Engineer: What is the target?

Analyst: It is the flagellar protein FliT from an unclassified Pseudomonas, or possibly one domain of it. The binder is a nanobody.

Engineer: Here are the sequences, each numbered sequentially rather than by an antibody scheme.

Target: MPNAVELQRLQALHERLTQALQSKDWASFGSIDSAIRETLKQLDGVPPSAELQAARQRLKQLHGRALQGCENECERLRKLLTAHLQYAEGSAAYRQLND

Starting binder: EVQLVESGGGLVQPGGSLRLSCAASGFSISYYDMAWFRQAPGKEREGVSGIDASDGSTYYADSVKGRFTISSDNAKNTVYLQMNSLRPEDTAVYYCARVLLLSSIRTGRAKVDYWGKGTLVTVSS

A model of the two together, with the target as the first chain:
Amino acid sequence: MPNAVELQRLQALHERLTQALQSKDWASFGSIDSAIRETLKQLDGVPPSAELQAARQRLKQLHGRALQGCENECERLRKLLTAHLQYAEGSAAYRQLND
Amino acid sequence: EVQLVESGGGLVQPGGSLRLSCAASGFSISYYDMAWFRQAPGKEREGVSGIDASDGSTYYADSVKGRFTISSDNAKNTVYLQMNSLRPEDTAVYYCARVLLLSSIRTGRAKVDYWGKGTLVTVSS
């Protein structure tokens, strides 16, 4: 029973991130990313277990996939915006770069 | 209580090799992402390499791929950076770091939990 609360929190974040990926809800990714980072920070000092480490690993892998998906979408949108600005001539160019 | 202590820096000729070590205390590296950063004079600190100690996944900056190798020894709670074919542009203070999420280092959004003190590497003829 040690780590049951921590495991539930990691599993809930994994579910939130899975749903955001499936629906391509990139607007929610920032808040989900922040919640993941806060949860991982709060696990500092918690005694490790195989179950906790496995849940952490699954979440980290999904987060990496989500970052890649977000980067791919940003690149797609950047290309569309560039083509639109070239068509419009004289519009201020704006490139969406990561923060 | 958390400490990261780097060692192995020094002066080396171009083409030479050095092995950096980072001894960690206060936590187990088997549960946390670890990385090496470097800062050359007058430049911003940049990510060099990283490892997830739990599954061995690694990251390398393009400028060091094929020349640098990151590894870990969980029994000694130590992370290593083997640096081969060193160039003058590799001259920097190298920092060991515990990173919250290694996947973020590729995007430039890595958050560092703890920094080491740094070890100077000078590549000069």

Where is the site?

Analyst: It spans two helical stretches of the target, around I36 to L43 and L52 to H63, and the loop between them, mixing hydrophobic and charged side chains. All structures and outcomes here are computed, not measured.

Engineer: The starting binder is our reference. What about S30V in CDR1, where serine only grazes the target's Q53?

Analyst: That is a predicted gain, and becomes the reference. V30 packs against the target's P48 and Q53, and the binder's G26, F27 and S28 pick up contacts along the target loop. A small nonpolar side chain probably helps seat CDR1.

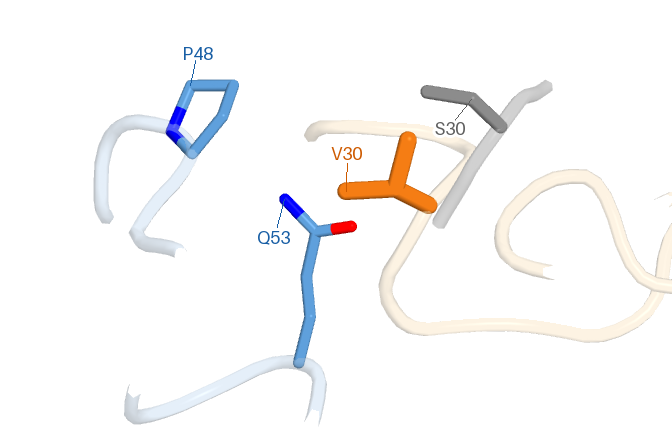
S30V is shown near the target's P48 and Q53, with the old side chain gray, the new one orange and target residues blue. Here and below, any dashes link polar atoms that lie close in one sampled model; the description keeps to bonds found in a majority of the models.

Engineer: Consider Y32E+D52H. Y32 rests on the target's L40 and hydrogen-bonds to its backbone and to D44. D52, in CDR2, forms salt bridges with the target's R56 and K60 and hydrogen-bonds to Q57.

Analyst: The predicted loss is large, with no reliable binding arrangement. Glutamate may be repelled by the target's D44, while histidine gives up a complementary charge. Either could be responsible.

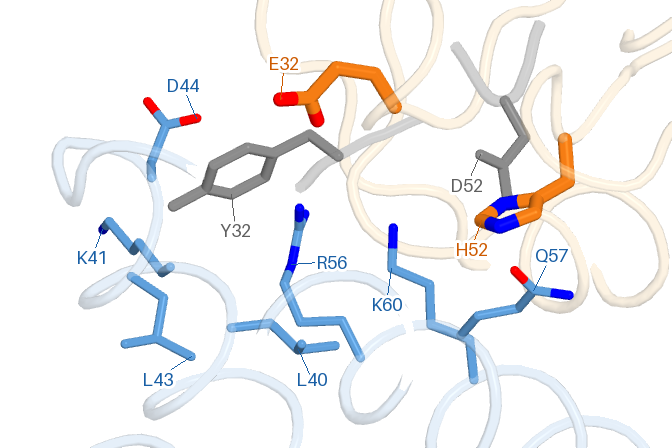
Y32E+D52H is shown with the target's L40, D44, R56, Q57 and K60.

Engineer: And L101D in CDR3? That leucine lies against the target's L40, K60 and H63.

Analyst: The prediction is essentially level, so the reference stays. D101 contacts the target's R37, while the binder's L102 settles against the target's I36, L59 and H63. The neighboring leucine may compensate.

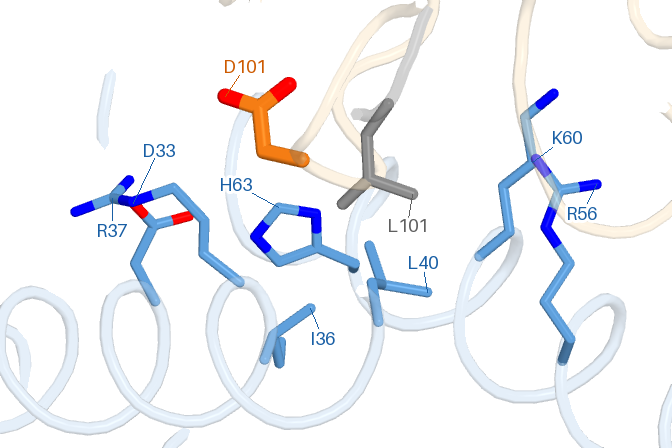
L101D is shown with the target's I36, R37, L40, K60 and H63.

Engineer: What does L100G do? L100 leans on the target's R37.

Analyst: It brings a large predicted loss, and the binder has no dependable placement. In this version of CDR3, the leucine may be needed to support the loop.

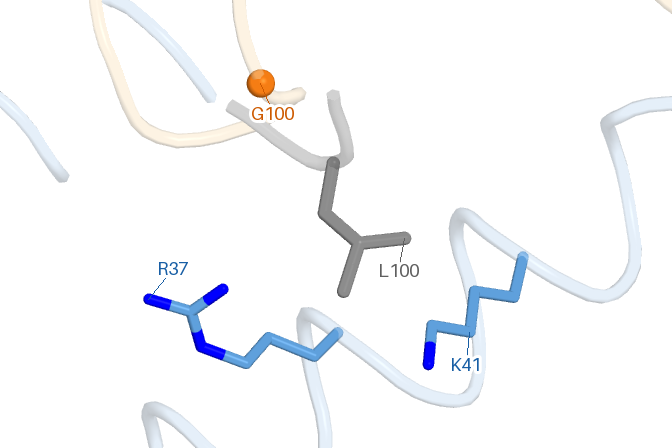
L100G is shown beside the target's R37 and K41.

Engineer: How about L102E, where leucine hardly reaches the target's K60?

Analyst: A predicted gain makes this the reference. E102 only brushes the target's L67, though the binder's L101 adds packing on the target's I36 and R37. The glutamate's own contacts don't explain the result.

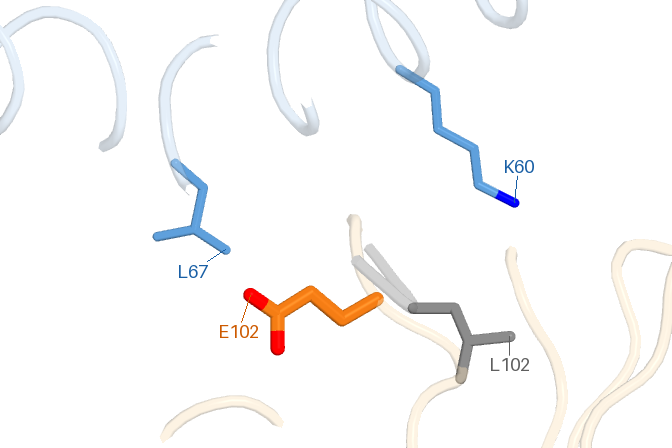
L102E is shown with the target's K60 and L67.

Engineer: Take L101G+E102F. L101 covers the target's I36, R37, L40 and H63, and E102 has just that slight contact.

Analyst: The pair yields a predicted gain, and both changes carry forward. G101 makes little contact, but F102 nestles among the target's I36, L40, R56, L59, K60 and H63. The ring seems to take over the hydrophobic patch, perhaps with glycine making room, though their contributions aren't separated.

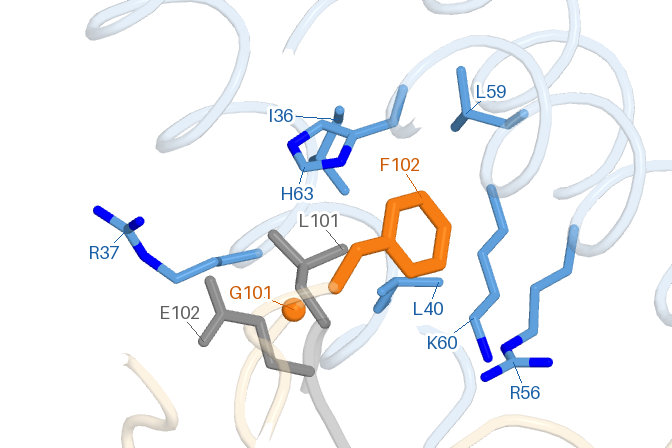
L101G+E102F is shown with the target's I36, L40, L59 and H63, the old binder laid onto the new pose.

Engineer: What about R98K+G101N? R98, in CDR3, forms a salt bridge with the target's D44, and G101 skims its R37 and L40.

Analyst: This candidate shows a large predicted loss. K98 keeps the bridge, and N101 hydrogen-bonds to the target's H63 and K60 backbone, but the binder's F102 leaves the target's I36 and L40. New polar contacts may not repay that lost packing, though neither change can be singled out.

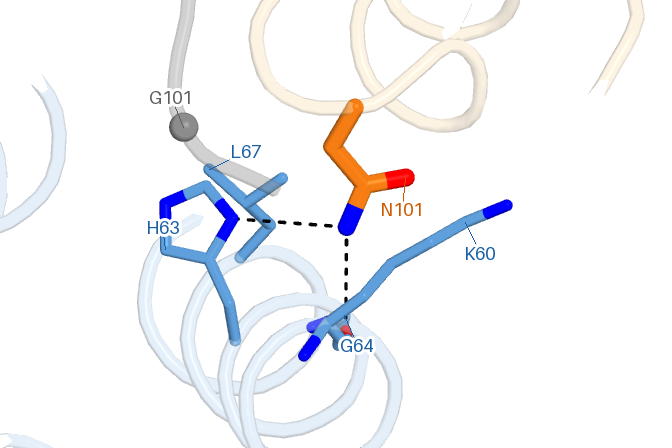
G101N is shown with the target's K60, H63, G64 and L67, the old binder laid onto the new pose.

Engineer: And Y32F+L100G? Y32 still contacts the target's L40 and D44, and L100 its R37.

Analyst: Together they give a predicted gain and form the new reference. F32 keeps the L40 packing without tyrosine's hydrogen bonds. G100 scarcely meets R37, which now hydrogen-bonds to the binder's V112 backbone and forms a salt bridge with its D113. L100G fared badly earlier, so context matters: perhaps F102 now anchors the loop, or F32 contributes.

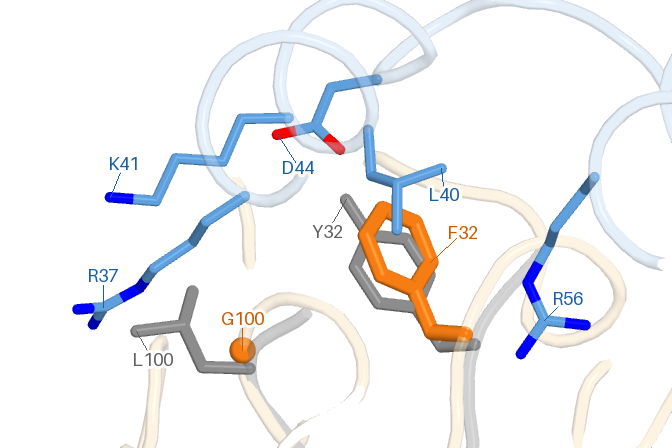
Y32F+L100G is shown with the target's R37, L40, K41 and D44.

Engineer: Consider G26Y+R98V. G26, in CDR1, shares a backbone hydrogen bond with the target's G45, and R98 pairs with its D44.

Analyst: A large predicted loss follows, with no trustworthy pose. Valine cannot form the salt bridge, and tyrosine may disfavor a backbone shape that glycine allows. Their effects can't be separated.

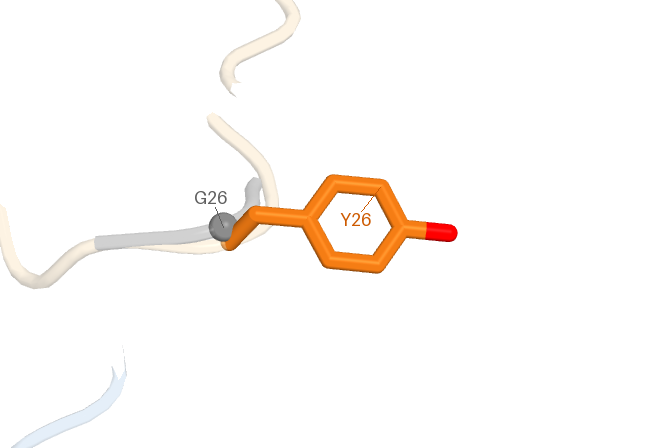
G26Y is shown with the variant laid onto the earlier design's pose, with no target residue close enough to draw.

Engineer: What about R98H alone, at that same salt bridge?

Analyst: The result is a large predicted loss. H98 barely reaches the target's D44, and the target's R37 loses its bond to the binder's V112 and sits near the binder's like-charged K111. Histidine is probably too short and too seldom charged to replace arginine.

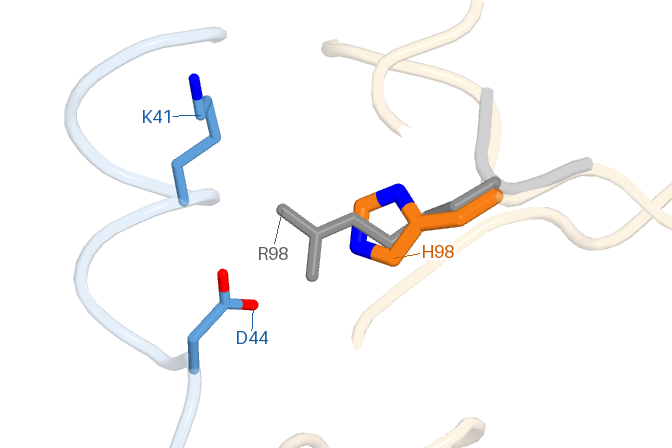
R98H is shown with the target's K41 and D44.

Engineer: And F102Q? The ring touches the target's I36, L40, R56, L59, K60 and H63.

Analyst: That incurs a large predicted loss. Q102 retains I36, K60 and H63 but misses R56 and both leucines. With its neighbors now glycines, this position likely needs a large nonpolar group to cover the patch.

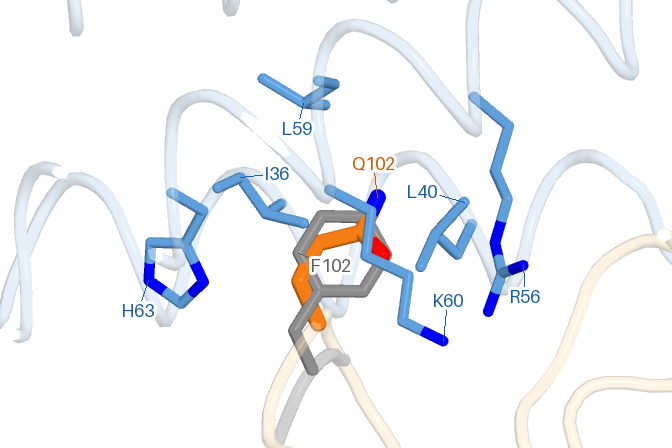
F102Q is shown among the target's I36, L40, R56, L59, K60 and H63.

Engineer: How does V30M+D113N fare? V30 sits on the target's P48 and Q53, while D113, in CDR3, pairs with its R37 and packs on K41.

Analyst: The predicted loss is large. M30 keeps valine's partners, but N113 holds no stable contact, and the binder's S28 loses the target's P48. Removing the charge is a plausible cause, although the bulkier methionine could also shift CDR1.

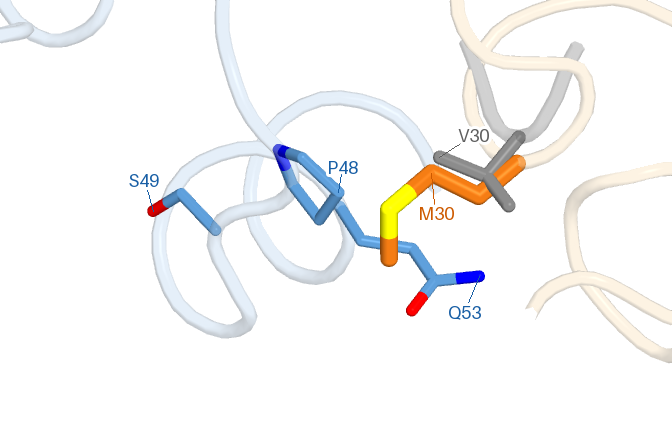
V30M is shown with the target's P48, S49 and Q53.

Engineer: Take D52S+G101R. D52 engages the target's R56, Q57 and K60, and G101 lightly touches its I36, R37 and L40.

Analyst: No convincing complex emerges, a large predicted loss. Serine gives up the salt bridges, and arginine brings bulk and positive charge near the target's R37. Either or both may matter.

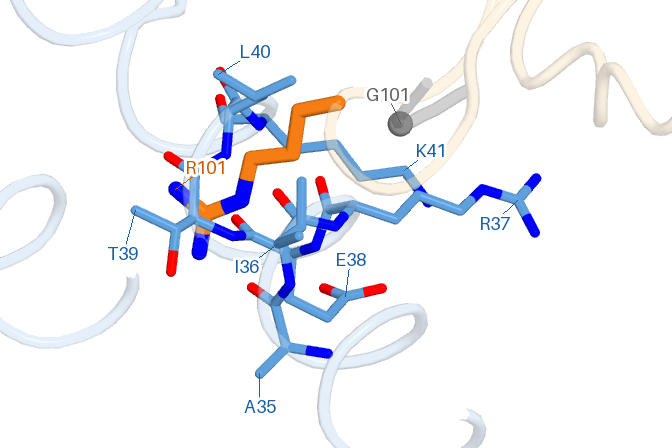
G101R is shown near the target's I36, R37 and L40, with the variant laid onto the earlier design's pose.

Engineer: What about G100H, where glycine just grazes the target's R37?

Analyst: It is a predicted loss, though a more moderate one. H100 packs against R37 and hydrogen-bonds to it, but the binder's V112 and D113 lose their hold on that arginine. The new contact apparently displaces more useful ones.

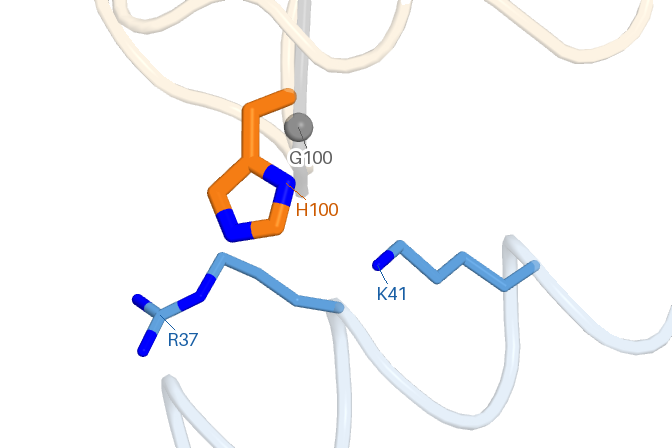
G100H is shown with the target's R37 and K41.

Engineer: And F27K in CDR1? F27 rests against the target's D44.

Analyst: Despite the opposite charges, this gives a large predicted loss. K27 forms no salt bridge and merely brushes the target's G45, which loses its backbone bond to the binder's G26. The ring probably helps hold CDR1 in shape.

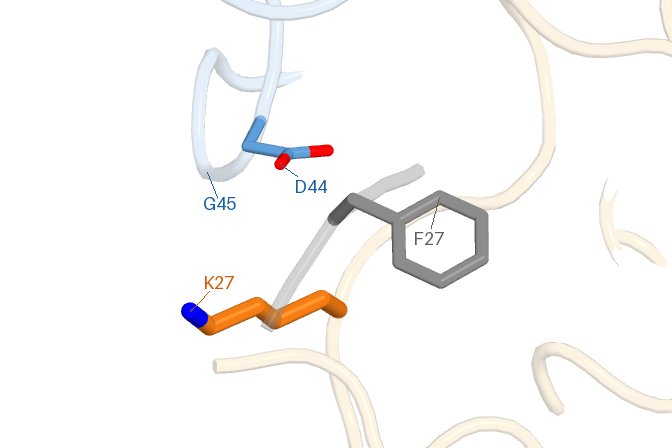
F27K is shown with the target's D44 and G45.

Engineer: Consider D52R+D55N in CDR2. Both aspartates hydrogen-bond to the target's Q57, and D52 also pairs with its R56 and K60.

Analyst: This comes out as a large predicted loss, without a credible pose. Arginine facing two positive residues is the likely problem, though D55N may contribute.

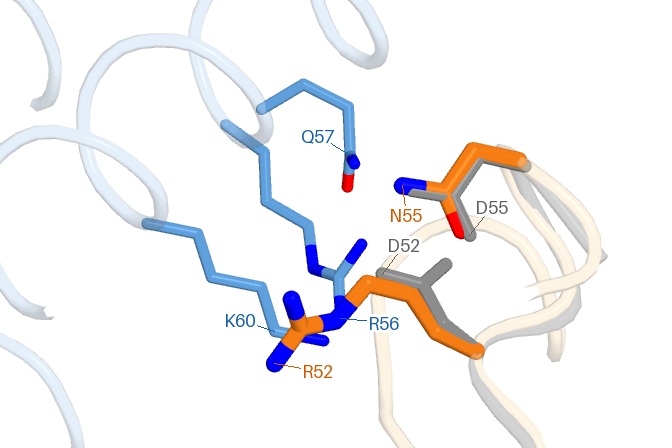
D52R+D55N is shown with the target's R56, Q57 and K60, with the variant laid onto the earlier design's pose.

Engineer: Which design is best overall?

Analyst: The one carrying S30V+Y32F+L100G+L101G+L102F, a large predicted gain over the start, with a confidently modelled interface.

Final binder: EVQLVESGGGLVQPGGSLRLSCAASGFSIVYFDMAWFRQAPGKEREGVSGIDASDGSTYYADSVKGRFTISSDNAKNTVYLQMNSLRPEDTAVYYCARVGGFSSIRTGRAKVDYWGKGTLVTVSS

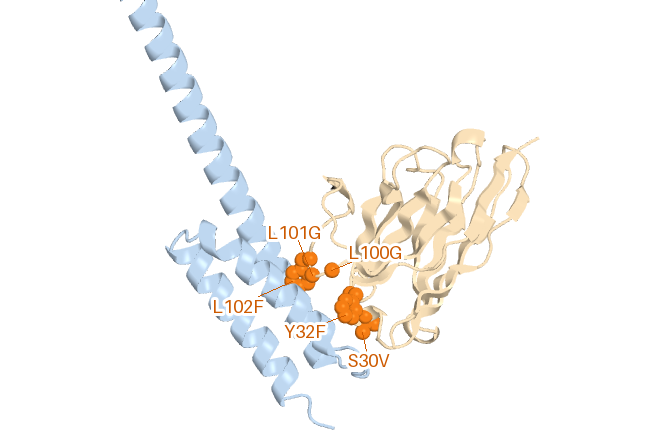
The final complex is shown with the target pale blue, the binder pale orange and side chains that differ from the start as orange spheres.

Engineer: So what does this target want from a binder?

Analyst: The predictions favor an aromatic ring at binder position 102, against the target's I36, L40 and L59, with glycines at 100 and 101 in that setting. In CDR1 they favor valine at 30, against the target's P48, and phenylalanine at 27 and 32. The binder's Y31 also makes extensive contact, but is never varied.

Around that packing, they favor complementary charges: the binder's R98 for the target's D44, its D113 for the target's R37, and its D33 and D52 for the target's R56 and K60. The case for D52 and D113 rests on paired changes, and for D33 on contacts alone. The predictions argue against breaking those salt bridges, making the rings at 27 or 102 polar, and adding bulk at 100 or 101 once F102 and both glycines are in place.